# Design review: an antibody Fv against MerD

The target is MerD, a helix-turn-helix transcription regulator from Methylacidiphilum: MKVQEKENNQALSILVAGEGKIRVYSLETLSRETGIDTEIIAIYLRMGLIRPCEYSHNDLLFNDDTVFLLKQFERLRLEYKMGFQAIRRFYRILKAL

The starting binder is an antibody Fv with heavy and light variable domains: VH: QVQLQESGPGLVKPSETLSLTCTVSGFSGSPSFWHWVRQAPGKGLEWLGVILSFGLSAYNTPFTSRLTISVDTSKNQFSLKLSSVTAADTAVYYCARGELFYFAHWGQGTLVTVSS VL: EIVLTQSPDFQSVTPKEKVTITCRASQSVSNYLHWYQQKPDQSPKLLIKHASTLESGIPSRFSGSGSGTDFTLTINSLEAEDAATYYCQQSNGHPITFGQGTKLEIK

Modelled complex:
């Protein structure tokens, strides 16, 4: 059972039975929360490095785990100067966490 | 020239926590991948985990519940804590710098013995 | 987990001869296979990265070949200082794993 609410910082919260309140982001609000251009986020999405959360259905929604991942990937891209394919290889090794 | 040096107690009692520090010197401060690898006496090499300069880490599967790797960039150090040790954790412990996941720079290694 | 199996476990070799050590991966590691030398009481030393790229400062008598699952380290003309244990290591899958090692001795 879901109830959508809007927040001033453009992130949304939904209520999920048995899990409580979960913050969700559209592509645009994800970009604002992370400071990452939507074009770059779209590359991460197309490469399978992020995926819409379970509750997105047709809305293309993401959760706080995606915010965390994007921040890590951007530090790899910008600070470690890794290309997207190298980040994908690196994440494949890491996600066994 | 990058240099790594392990430090910490050489003897740890069973069920206690093994704690080691790697001090890094002689490099430009470029972001790096910091690894721990161990080698039981007379045995092969076993990768334990990695940490990045900004704190992102990953651990070898059998260690995910017992191992913590941390970094202190202000001291050019990264560290390892392995809890609930047994005799099976007796090994030479190496720190290493990865160009990602292969290792051109290694510390000299430090033997840690788990014994009553 | 990707298991790396080296052959042989041990080899006694005459100086100046060609030495071949193999590493077989339980599943493809592409070219993400690296070779190390370890002498007694020393840390490992990187020889070959990405299957065939010689690390800076390593003598040209060392070479690596292969891709996928089958890899070879070759010492073209063995020197006395090459007596050591050799390890392969893969970086294609989690966790990072090493082969069991191949010990070379000089006759």
């Amino acid at each position: 059972m879901k109830v959508q609410e809007k927040e001033n910082n453009q992130a949304l919260s939904i209520l999920v039975a048995g899990e409580g309140k979960i913050r969700v982001y559209s592509l645009e609000t994800l970009s604002r929360e992370t400071g990452i251009d939507t074009e770059i986020i779209a590359i991460y999405l197309r490469m399978g490095l992020i995926r819409p959360c379970e509750y997105s259905h047709n809305d293309l929604l993401f959760n706080d785990d995606t915010v965390f991942l994007l921040k890590q990937f951007e530090r790899l891209r910008l600070e470690y100067k890794m290309g997207f394919q190298a980040i994908r290889r690196f994440y494949r090794i890491l996600k066994a966490l | 020239q990058v240099q790594l040096q392990e430090s910490g107690p050489g003897l740890v009692k069973p069920s206690e926590t093994l704690s080691l520090t790697c001090t890094v010197s002689g490099f430009s401060g470029s972001p790096s991948f910091w690894h721990w690898v161990r080698q039981a006496p007379g045995k092969g090499l076993e990768w334990l985990g990695v940490i990045l300069s900004f704190g992102l880490s990953a651990y070898n599967t059998p260690f995910t519940s017992r191992l913590t790797i941390s970094v202190d960039t202000s001291k050019n150090q990264f560290s390892l804590k392995l809890s609930s040790v047994t005799a099976a954790d007796t090994a030479v412990y190496y720190c290493a710098r990865g160009e990602l996941f292969y290792f051109a720079h290694w510390g000299q290694g430090t033997l840690v013995t788990v014994s009553s | 987990e990707i298991v790396l199996t080296q052959s042989p476990d041990f080899q006694s070799v005459t100086p100046k001869e060609k030495v071949t050590i193999t590493c077989r991966a339980s599943q493809s590691v592409s070219n993400y296979l690296h070779w190390y030398q370890q002498k007694p009481d020393q840390s490992p030393k990187l020889l070959i990265k990405h299957a065939s790229t010689l690390e800076s400062g390593i003598p040209s008598r060392f070479s690596g070949s292969g891709s996928g699952t089958d890899f070879t380290l070759t010492i073209n003309s063995l020197e006395a200082e090459d007596a050591a244990t050799y390890y392969c290591q893969q970086s294609n899958g989690h966790p990072i794993t090493f082969g069991q090692g191949t010990k070379l001795e000089i006759k």

The site is largely helical. Target Tyr80 is surrounded by residues from CDR-H1 and CDR-H2, and CDR-H2 also reaches target Gln72, Arg75 and Leu76. Target Phe90, Ile93 and Leu94 present a hydrophobic surface to the heavy chain, while the light chain hydrogen-bonds to target Arg89, Arg92 and the backbone of Ile93.

Residues are numbered sequentially along each chain, not by an antibody scheme. Each trial mutates the parent, meaning the best design so far. All structures and binding effects here are computed predictions, not laboratory measurements.

## Trial 1: heavy P31R

Heavy Pro31, in CDR-H1, rests against target Glu79 and Tyr80. The predicted outcome of replacing it with arginine is essentially no change in affinity, so the parent stays. Arg31 keeps the contact with target Tyr80 but loses Glu79, forming no salt bridge despite their opposite charges.

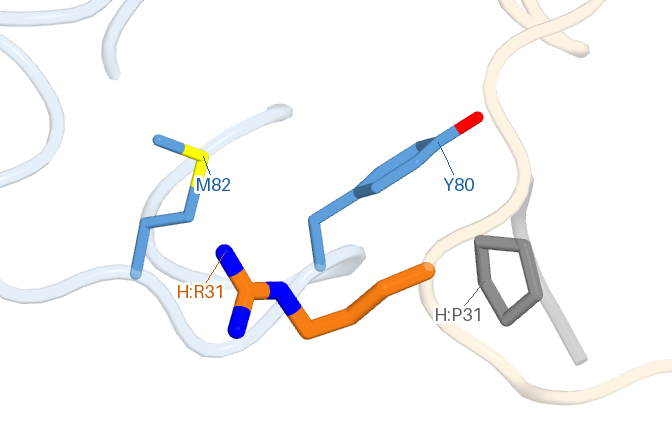
Heavy P31R near target Tyr80 and Met82, with the old binder laid onto the new pose, the old side chain gray, the new one orange and target residues blue. Dashes in these pictures mark polar contacts in a single prediction; only those that persist from model to model count as bonds in the text.

## Trial 2: heavy S53I

Heavy Ser53, in CDR-H2, hydrogen-bonds to target Tyr80 through both backbone and side chain. Binding computed for S53I is weaker, and the mutation is dropped. Isoleucine keeps the backbone bond and lies against the tyrosine, but its lack of a hydroxyl is a likely cost. Farther away, light Asn92 loses its bonds to target Arg92.

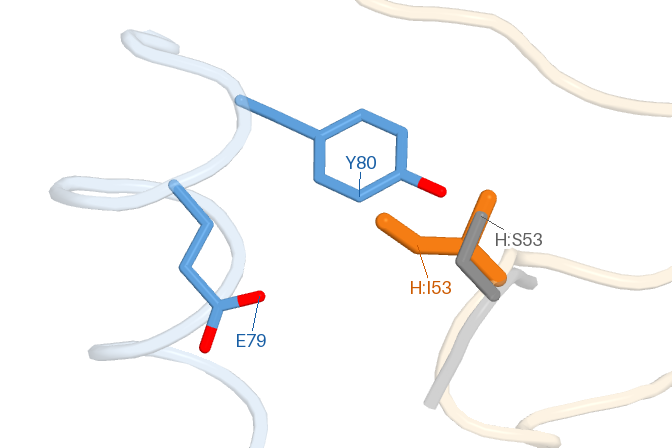
Heavy S53I beside target Glu79 and Tyr80.

## Trial 3: heavy P31W

Tryptophan replaces heavy Pro31, which touches target Glu79 and Tyr80. Predicted binding deteriorates relative to the parent, which is retained. For all its size, Trp31 contacts only target Tyr80, and light Asn92 loses its backbone bond to target Arg92. The bulky ring may disturb how the binder sits.

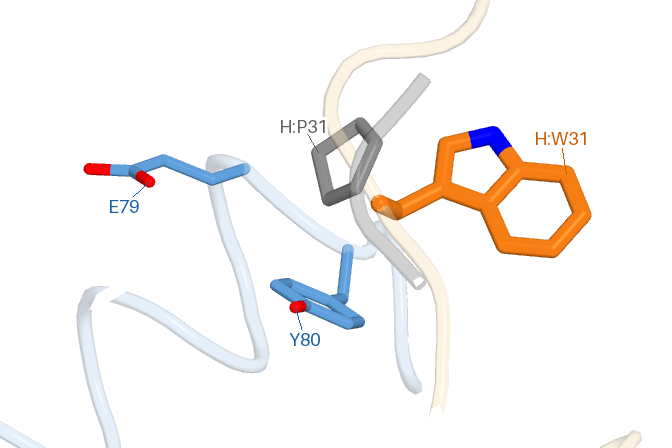
Heavy P31W with target Glu79 and Tyr80.

## Trial 4: heavy F54E

Heavy Phe54, in CDR-H2, lies across target Arg75, Leu76 and Tyr80. When introduced here, glutamate is predicted to impair binding severely, and it is not kept. The variant cannot be placed reliably on the target, so its contacts are unknown. A carboxylate is probably a poor substitute for a ring covering leucine and tyrosine, even with an arginine nearby.

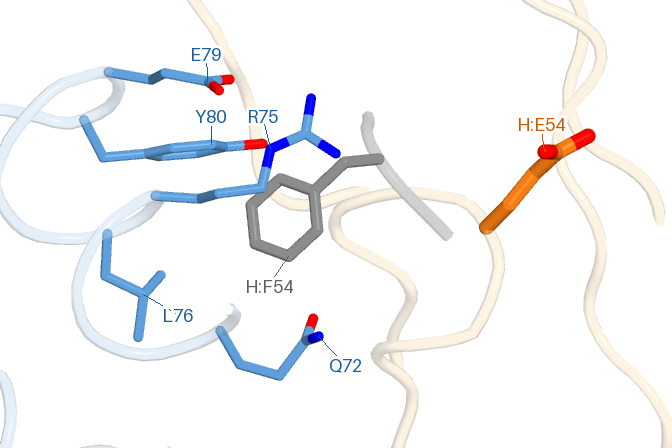
Heavy F54E laid onto the parent's pose, with target Gln72, Arg75, Leu76, Glu79 and Tyr80.

## Trial 5: heavy A58I

Heavy Ala58, in CDR-H2, touches target Leu94 and Leu97. For the A58I variant, the modelled strength of binding stays about level, and the parent is unchanged. Isoleucine meets the same leucines, suggesting that there is room for extra hydrophobic bulk but little reward for it.

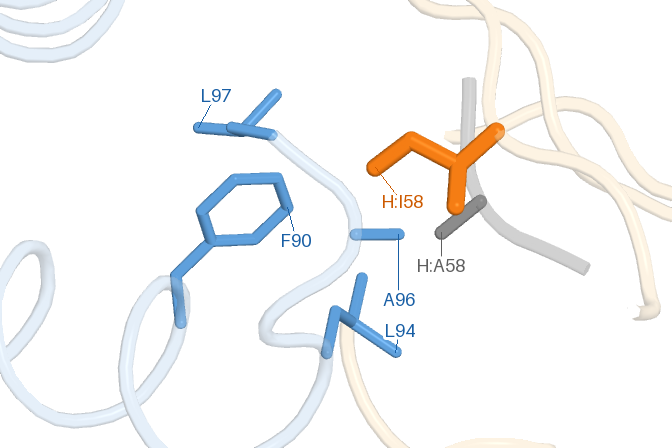
Heavy A58I among target Phe90, Leu94, Ala96 and Leu97.

## Trial 6: heavy S32R + F54Y

Heavy Ser32, in CDR-H1, bonds through its backbone to target Tyr80, while heavy Phe54 covers target Arg75, Leu76 and Tyr80. The prediction for S32R + F54Y is a loss of affinity, and neither is adopted. Arg32 preserves the backbone bond. Tyr54 gains a hydrogen bond to target Gln72 but leaves Leu76. That may be a poor exchange, although the arginine could also be responsible.

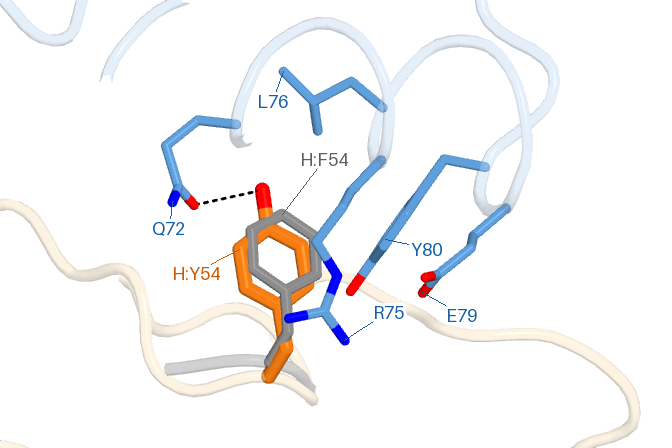
Heavy F54Y facing target Gln72, Arg75, Leu76, Glu79 and Tyr80.

## Trial 7: heavy S57D + F101L

Heavy Ser57, in CDR-H2, only grazes target Leu97, whereas heavy Phe101, in CDR-H3, sits against target Phe90 and Ile93. Computed binding is tighter with S57D + F101L, and this variant becomes the parent.

Leu101 keeps the phenylalanine's hydrophobic partners, and Asp57 brushes target Leu94. Heavy Leu56 gains contact with target Leu76, while contacts with target Glu79 and Leu97 and a hydrogen bond to Arg92 drop away. The binder may settle more favorably, but neither mutation can be credited alone.

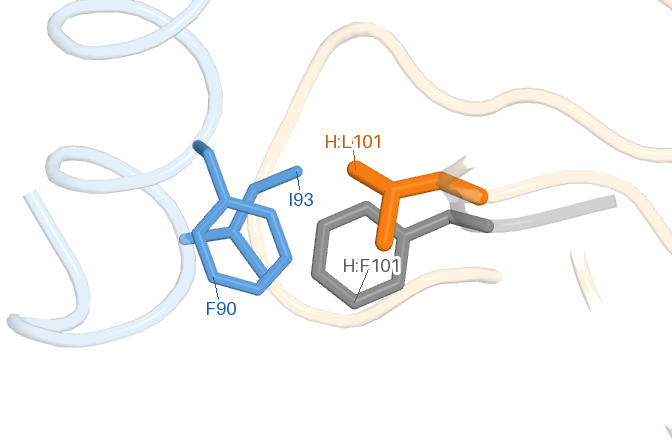
Heavy F101L against target Phe90 and Ile93.

## Trial 8: light N92D

In this parent, light Asn92 of CDR-L3 makes a backbone hydrogen bond to target Arg92. Introducing aspartate has no appreciable effect on predicted binding, so asparagine stays. Asp92 forms a salt bridge with target Arg89, but the backbone bond disappears, as does some packing against target Leu76 and Ala96. The gain and losses plausibly cancel.

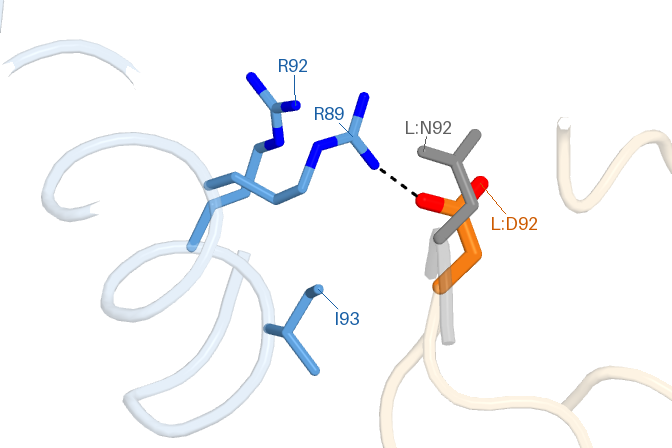
Light N92D near target Arg89, Arg92 and Ile93.

## Trial 9: heavy A104G

Heavy Ala104 belongs to CDR-H3 but makes no consistent contact with the target. For the A104G variant, the expected strength of binding is about the same, and the parent stands. Glycine makes no consistent contact either, so the methyl group seems to matter little to the interface.

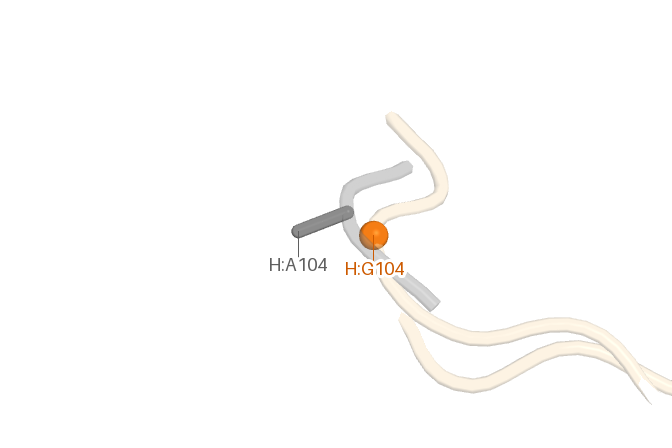
Heavy A104G, with no target residue close enough to be drawn.

## Trial 10: heavy L101D

Aspartate replaces heavy Leu101, which lies against target Phe90 and Ile93. The predicted outcome is little change in affinity, and leucine is kept. Asp101 trades that packing for a salt bridge with target Arg89, which loses its bond to the backbone of light Ser91. Heavy Trp47 now touches target Ile93. These new interactions appear to compensate for the old without improving on them.

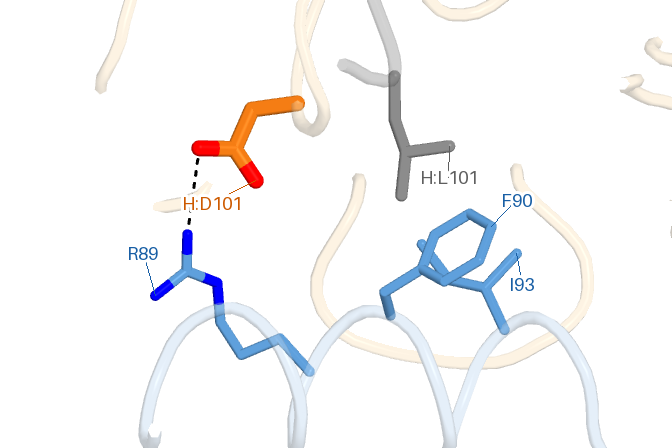
Heavy L101D with target Arg89, Phe90 and Ile93.

## Trial 11: heavy P31Y

Heavy Pro31 contacts only target Tyr80 in the current parent. Binding computed for P31Y is far weaker, and proline remains. Tyr31 touches both target Glu79 and Tyr80, and light Asn92 regains a hydrogen bond to target Arg92, so the contacts do not explain the drop. Together with the tryptophan and arginine trials, it suggests that this position tolerates a flexible side chain better than a large aromatic one.

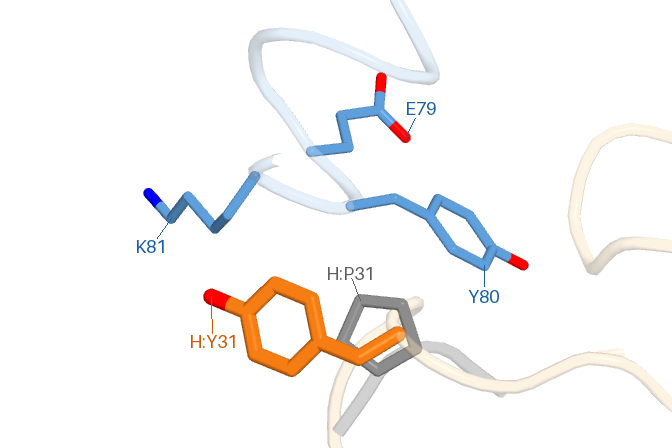
Heavy P31Y beside target Glu79, Tyr80 and Lys81.

## Trial 12: heavy L100D

Heavy Leu100, in CDR-H3, leans on target Phe90. With aspartate in its place, predicted binding improves over the parent, and L100D is carried forward. Asp100 forms a salt bridge with target Arg89, and heavy Pro31 recovers its contact with target Glu79. Unlike the aspartates at light 92 and heavy 101, this one reaches the arginine without displacing a hydrogen bond, which may be why it pays off.

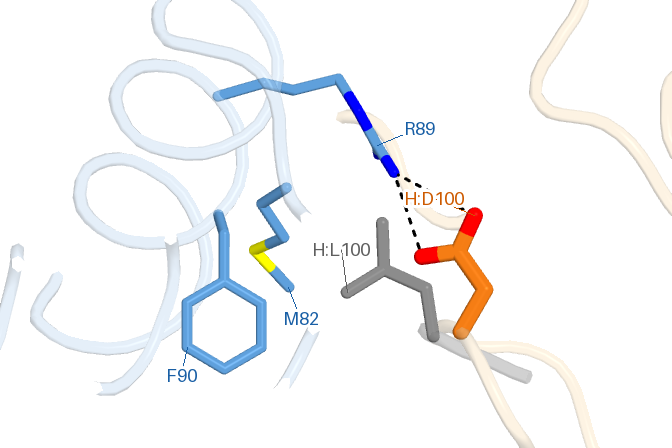
Heavy L100D near target Met82, Arg89 and Phe90.

## Trial 13: heavy L56I

Heavy Leu56, in CDR-H2, now makes only glancing contact with target Gln72, Leu76, Phe90 and Lys95. Introducing isoleucine impairs modelled binding, so the parent is retained. Ile56 settles against target Gln72, while CDR-H1 loses contact with target Glu79 and Met82. The two side chains are isomers, so shape is the likely cause: branching closer to the backbone may shift the neighboring loops.

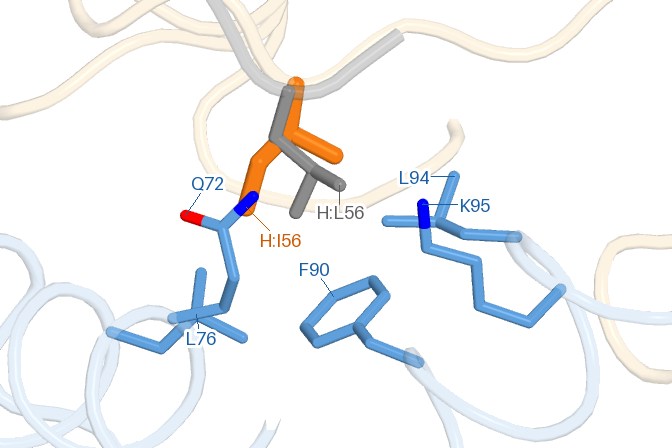
Heavy L56I among target Gln72, Leu76, Phe90, Leu94 and Lys95.

## Trial 14: heavy D100Y + light G93D

Heavy Asp100 pairs with target Arg89, and light Gly93, in CDR-L3, skims target Arg92 and Ile93. For the double mutant, the predicted strength of binding shrinks, and both mutations are set aside.

Heavy Tyr100 gives up the salt bridge and touches target Met82, while light Asp93 forms one with target Arg92. Backbone bonds from heavy Asp57 to target Lys95 and from light Ser91 to target Arg89 are lost. Removing the heavy-chain charge is a plausible cause, but the trial does not separate the two mutations.

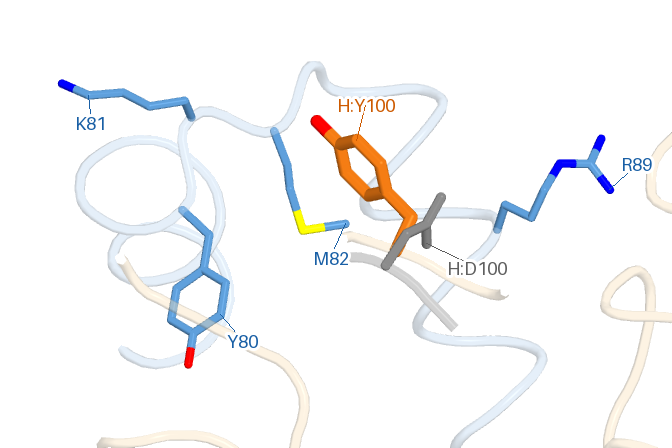
Heavy D100Y with target Tyr80, Lys81, Met82 and Arg89.

## Trial 15: heavy A58G

Glycine removes the methyl group with which heavy Ala58 touches target Leu94. The predicted outcome is a gain of affinity, making this variant the parent. Gly58 itself hardly reaches the leucine, but its neighbor, heavy Asp57, now forms a salt bridge with target Lys95. Light Asn92 loses its backbone bond to target Arg92. Since isoleucine was tolerated here in an earlier parent, added backbone freedom seems a likelier explanation than relief of crowding.

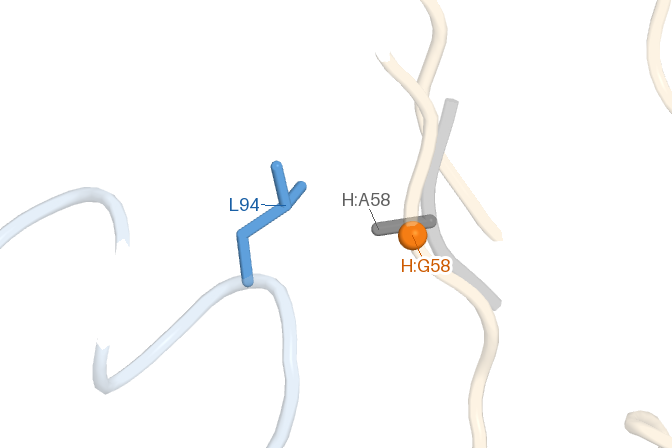
Heavy A58G next to target Leu94.

## Trial 16: heavy G58K + light H94K

Heavy Gly58 sits just within reach of target Leu94. Light His94, in CDR-L3, hydrogen-bonds to the backbone of target Ile93 and rests against Ile93 and Ala96. With lysine at both positions, computed binding is far weaker, and the parent stays. No dependable model of the complex emerges. Added positive charge near target Arg92 and Lys95 may be unfavorable, as may losing the histidine's contacts, and either mutation could dominate.

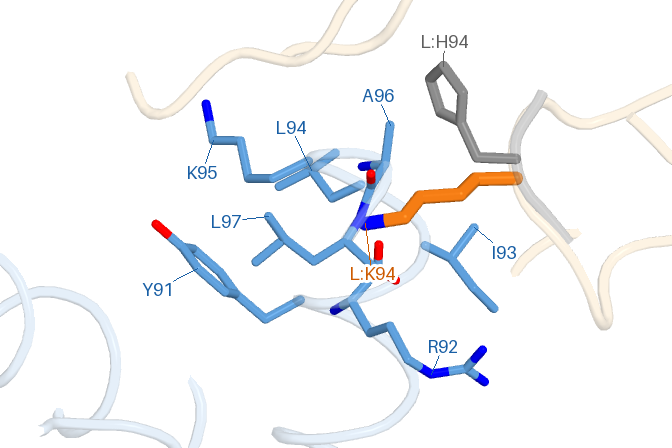
Light H94K laid onto the parent's pose, along target residues Tyr91 through Leu97.

## Trial 17: light Y32W

Light Tyr32, in CDR-L1, lies against target Arg89 and hydrogen-bonds to it. With tryptophan, predicted binding holds steady versus the parent, and tyrosine is kept. Trp32 preserves the packing without the hydrogen bond, suggesting that an aromatic face against the arginine matters more than the hydroxyl.

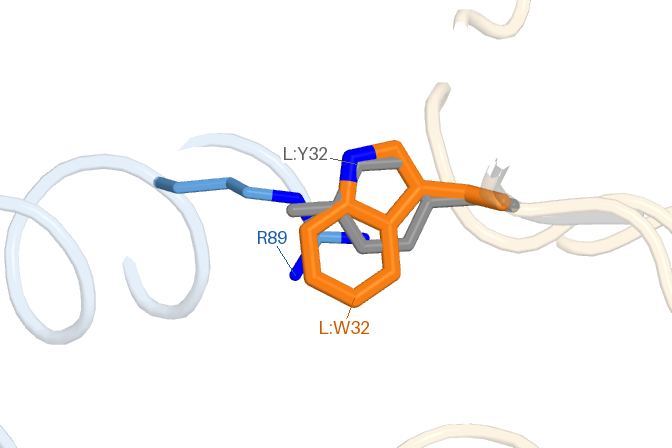
Light Y32W against target Arg89.

## Trial 18: heavy S53V

Heavy Ser53 still engages target Tyr80 through its backbone and its hydroxyl. When introduced here, valine is predicted to impair binding, and it is not adopted. Val53 loses the hydrogen bonding and scarcely meets the tyrosine, while heavy Phe33 loses contact with target Met82. As with isoleucine, a branched nonpolar side chain appears unable to replace the small polar one.

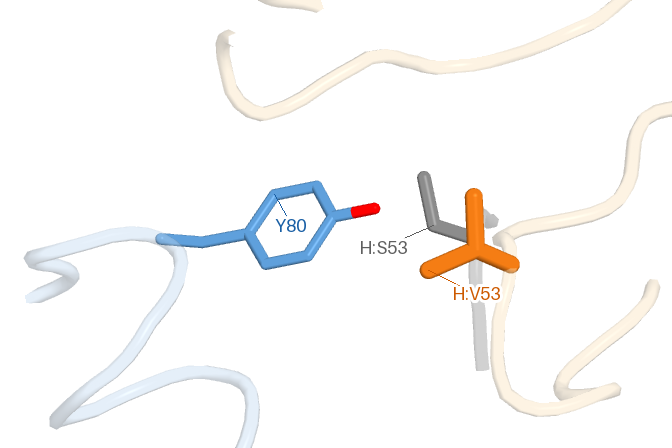
Heavy S53V beside target Tyr80.

## The resulting design: heavy S57D + A58G + L100D + F101L

The best design comes from trial 15 and is predicted to bind far better than the starting Fv, with a confidently modelled interface. It carries these four heavy-chain mutations and an unchanged light chain.

Its sequence is: VH: QVQLQESGPGLVKPSETLSLTCTVSGFSGSPSFWHWVRQAPGKGLEWLGVILSFGLDGYNTPFTSRLTISVDTSKNQFSLKLSSVTAADTAVYYCARGEDLYFAHWGQGTLVTVSS VL: EIVLTQSPDFQSVTPKEKVTITCRASQSVSNYLHWYQQKPDQSPKLLIKHASTLESGIPSRFSGSGSGTDFTLTINSLEAEDAATYYCQQSNGHPITFGQGTKLEIK

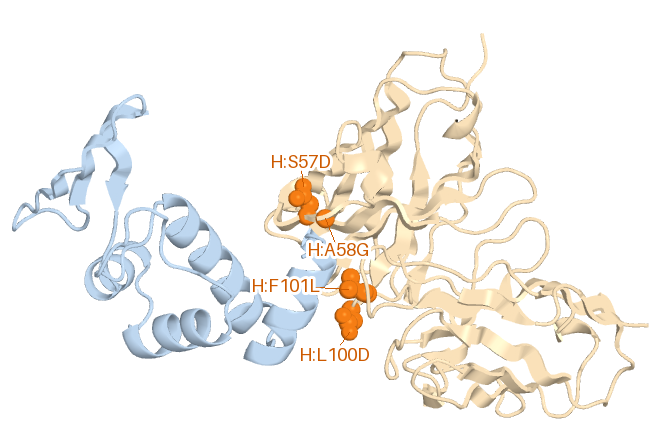
The whole final complex, with the target pale blue, the binder pale orange and the side chains that differ from the start shown as orange spheres.

## What MerD wants from a binder

Around target Tyr80, the predictions favor hydrophobic packing combined with well-placed hydrogen bonds. Heavy Pro31, Phe33, Leu52 and Phe54 supply the packing, while heavy Ser53 and the backbone of heavy Ser32 supply the bonds. Serine is preferred at heavy 53, phenylalanine at heavy 54 and leucine at nearby heavy 56.

Across the rest of the site, the favored design covers target Phe90 and Ile93 with heavy Leu101, holds the backbone of target Ile93 with light His94, and sets an aromatic ring at light 32 against target Arg89. Negative charge helps selectively. Aspartate is favored at heavy 100, although its salt bridge to target Arg89 is not among the steady contacts of the final model, whereas aspartates at heavy 101 and light 92 only break even. Heavy Asp57 pairs with target Lys95 once heavy 58 is glycine.

The predictions argue against large aromatics at heavy 31, isoleucine or valine at heavy 53, glutamate at heavy 54, isoleucine at heavy 56, and lysines placed together at heavy 58 and light 94. Overall, they favor preserving the fit around target Tyr80 while offering acidic partners to target Arg89 and Lys95.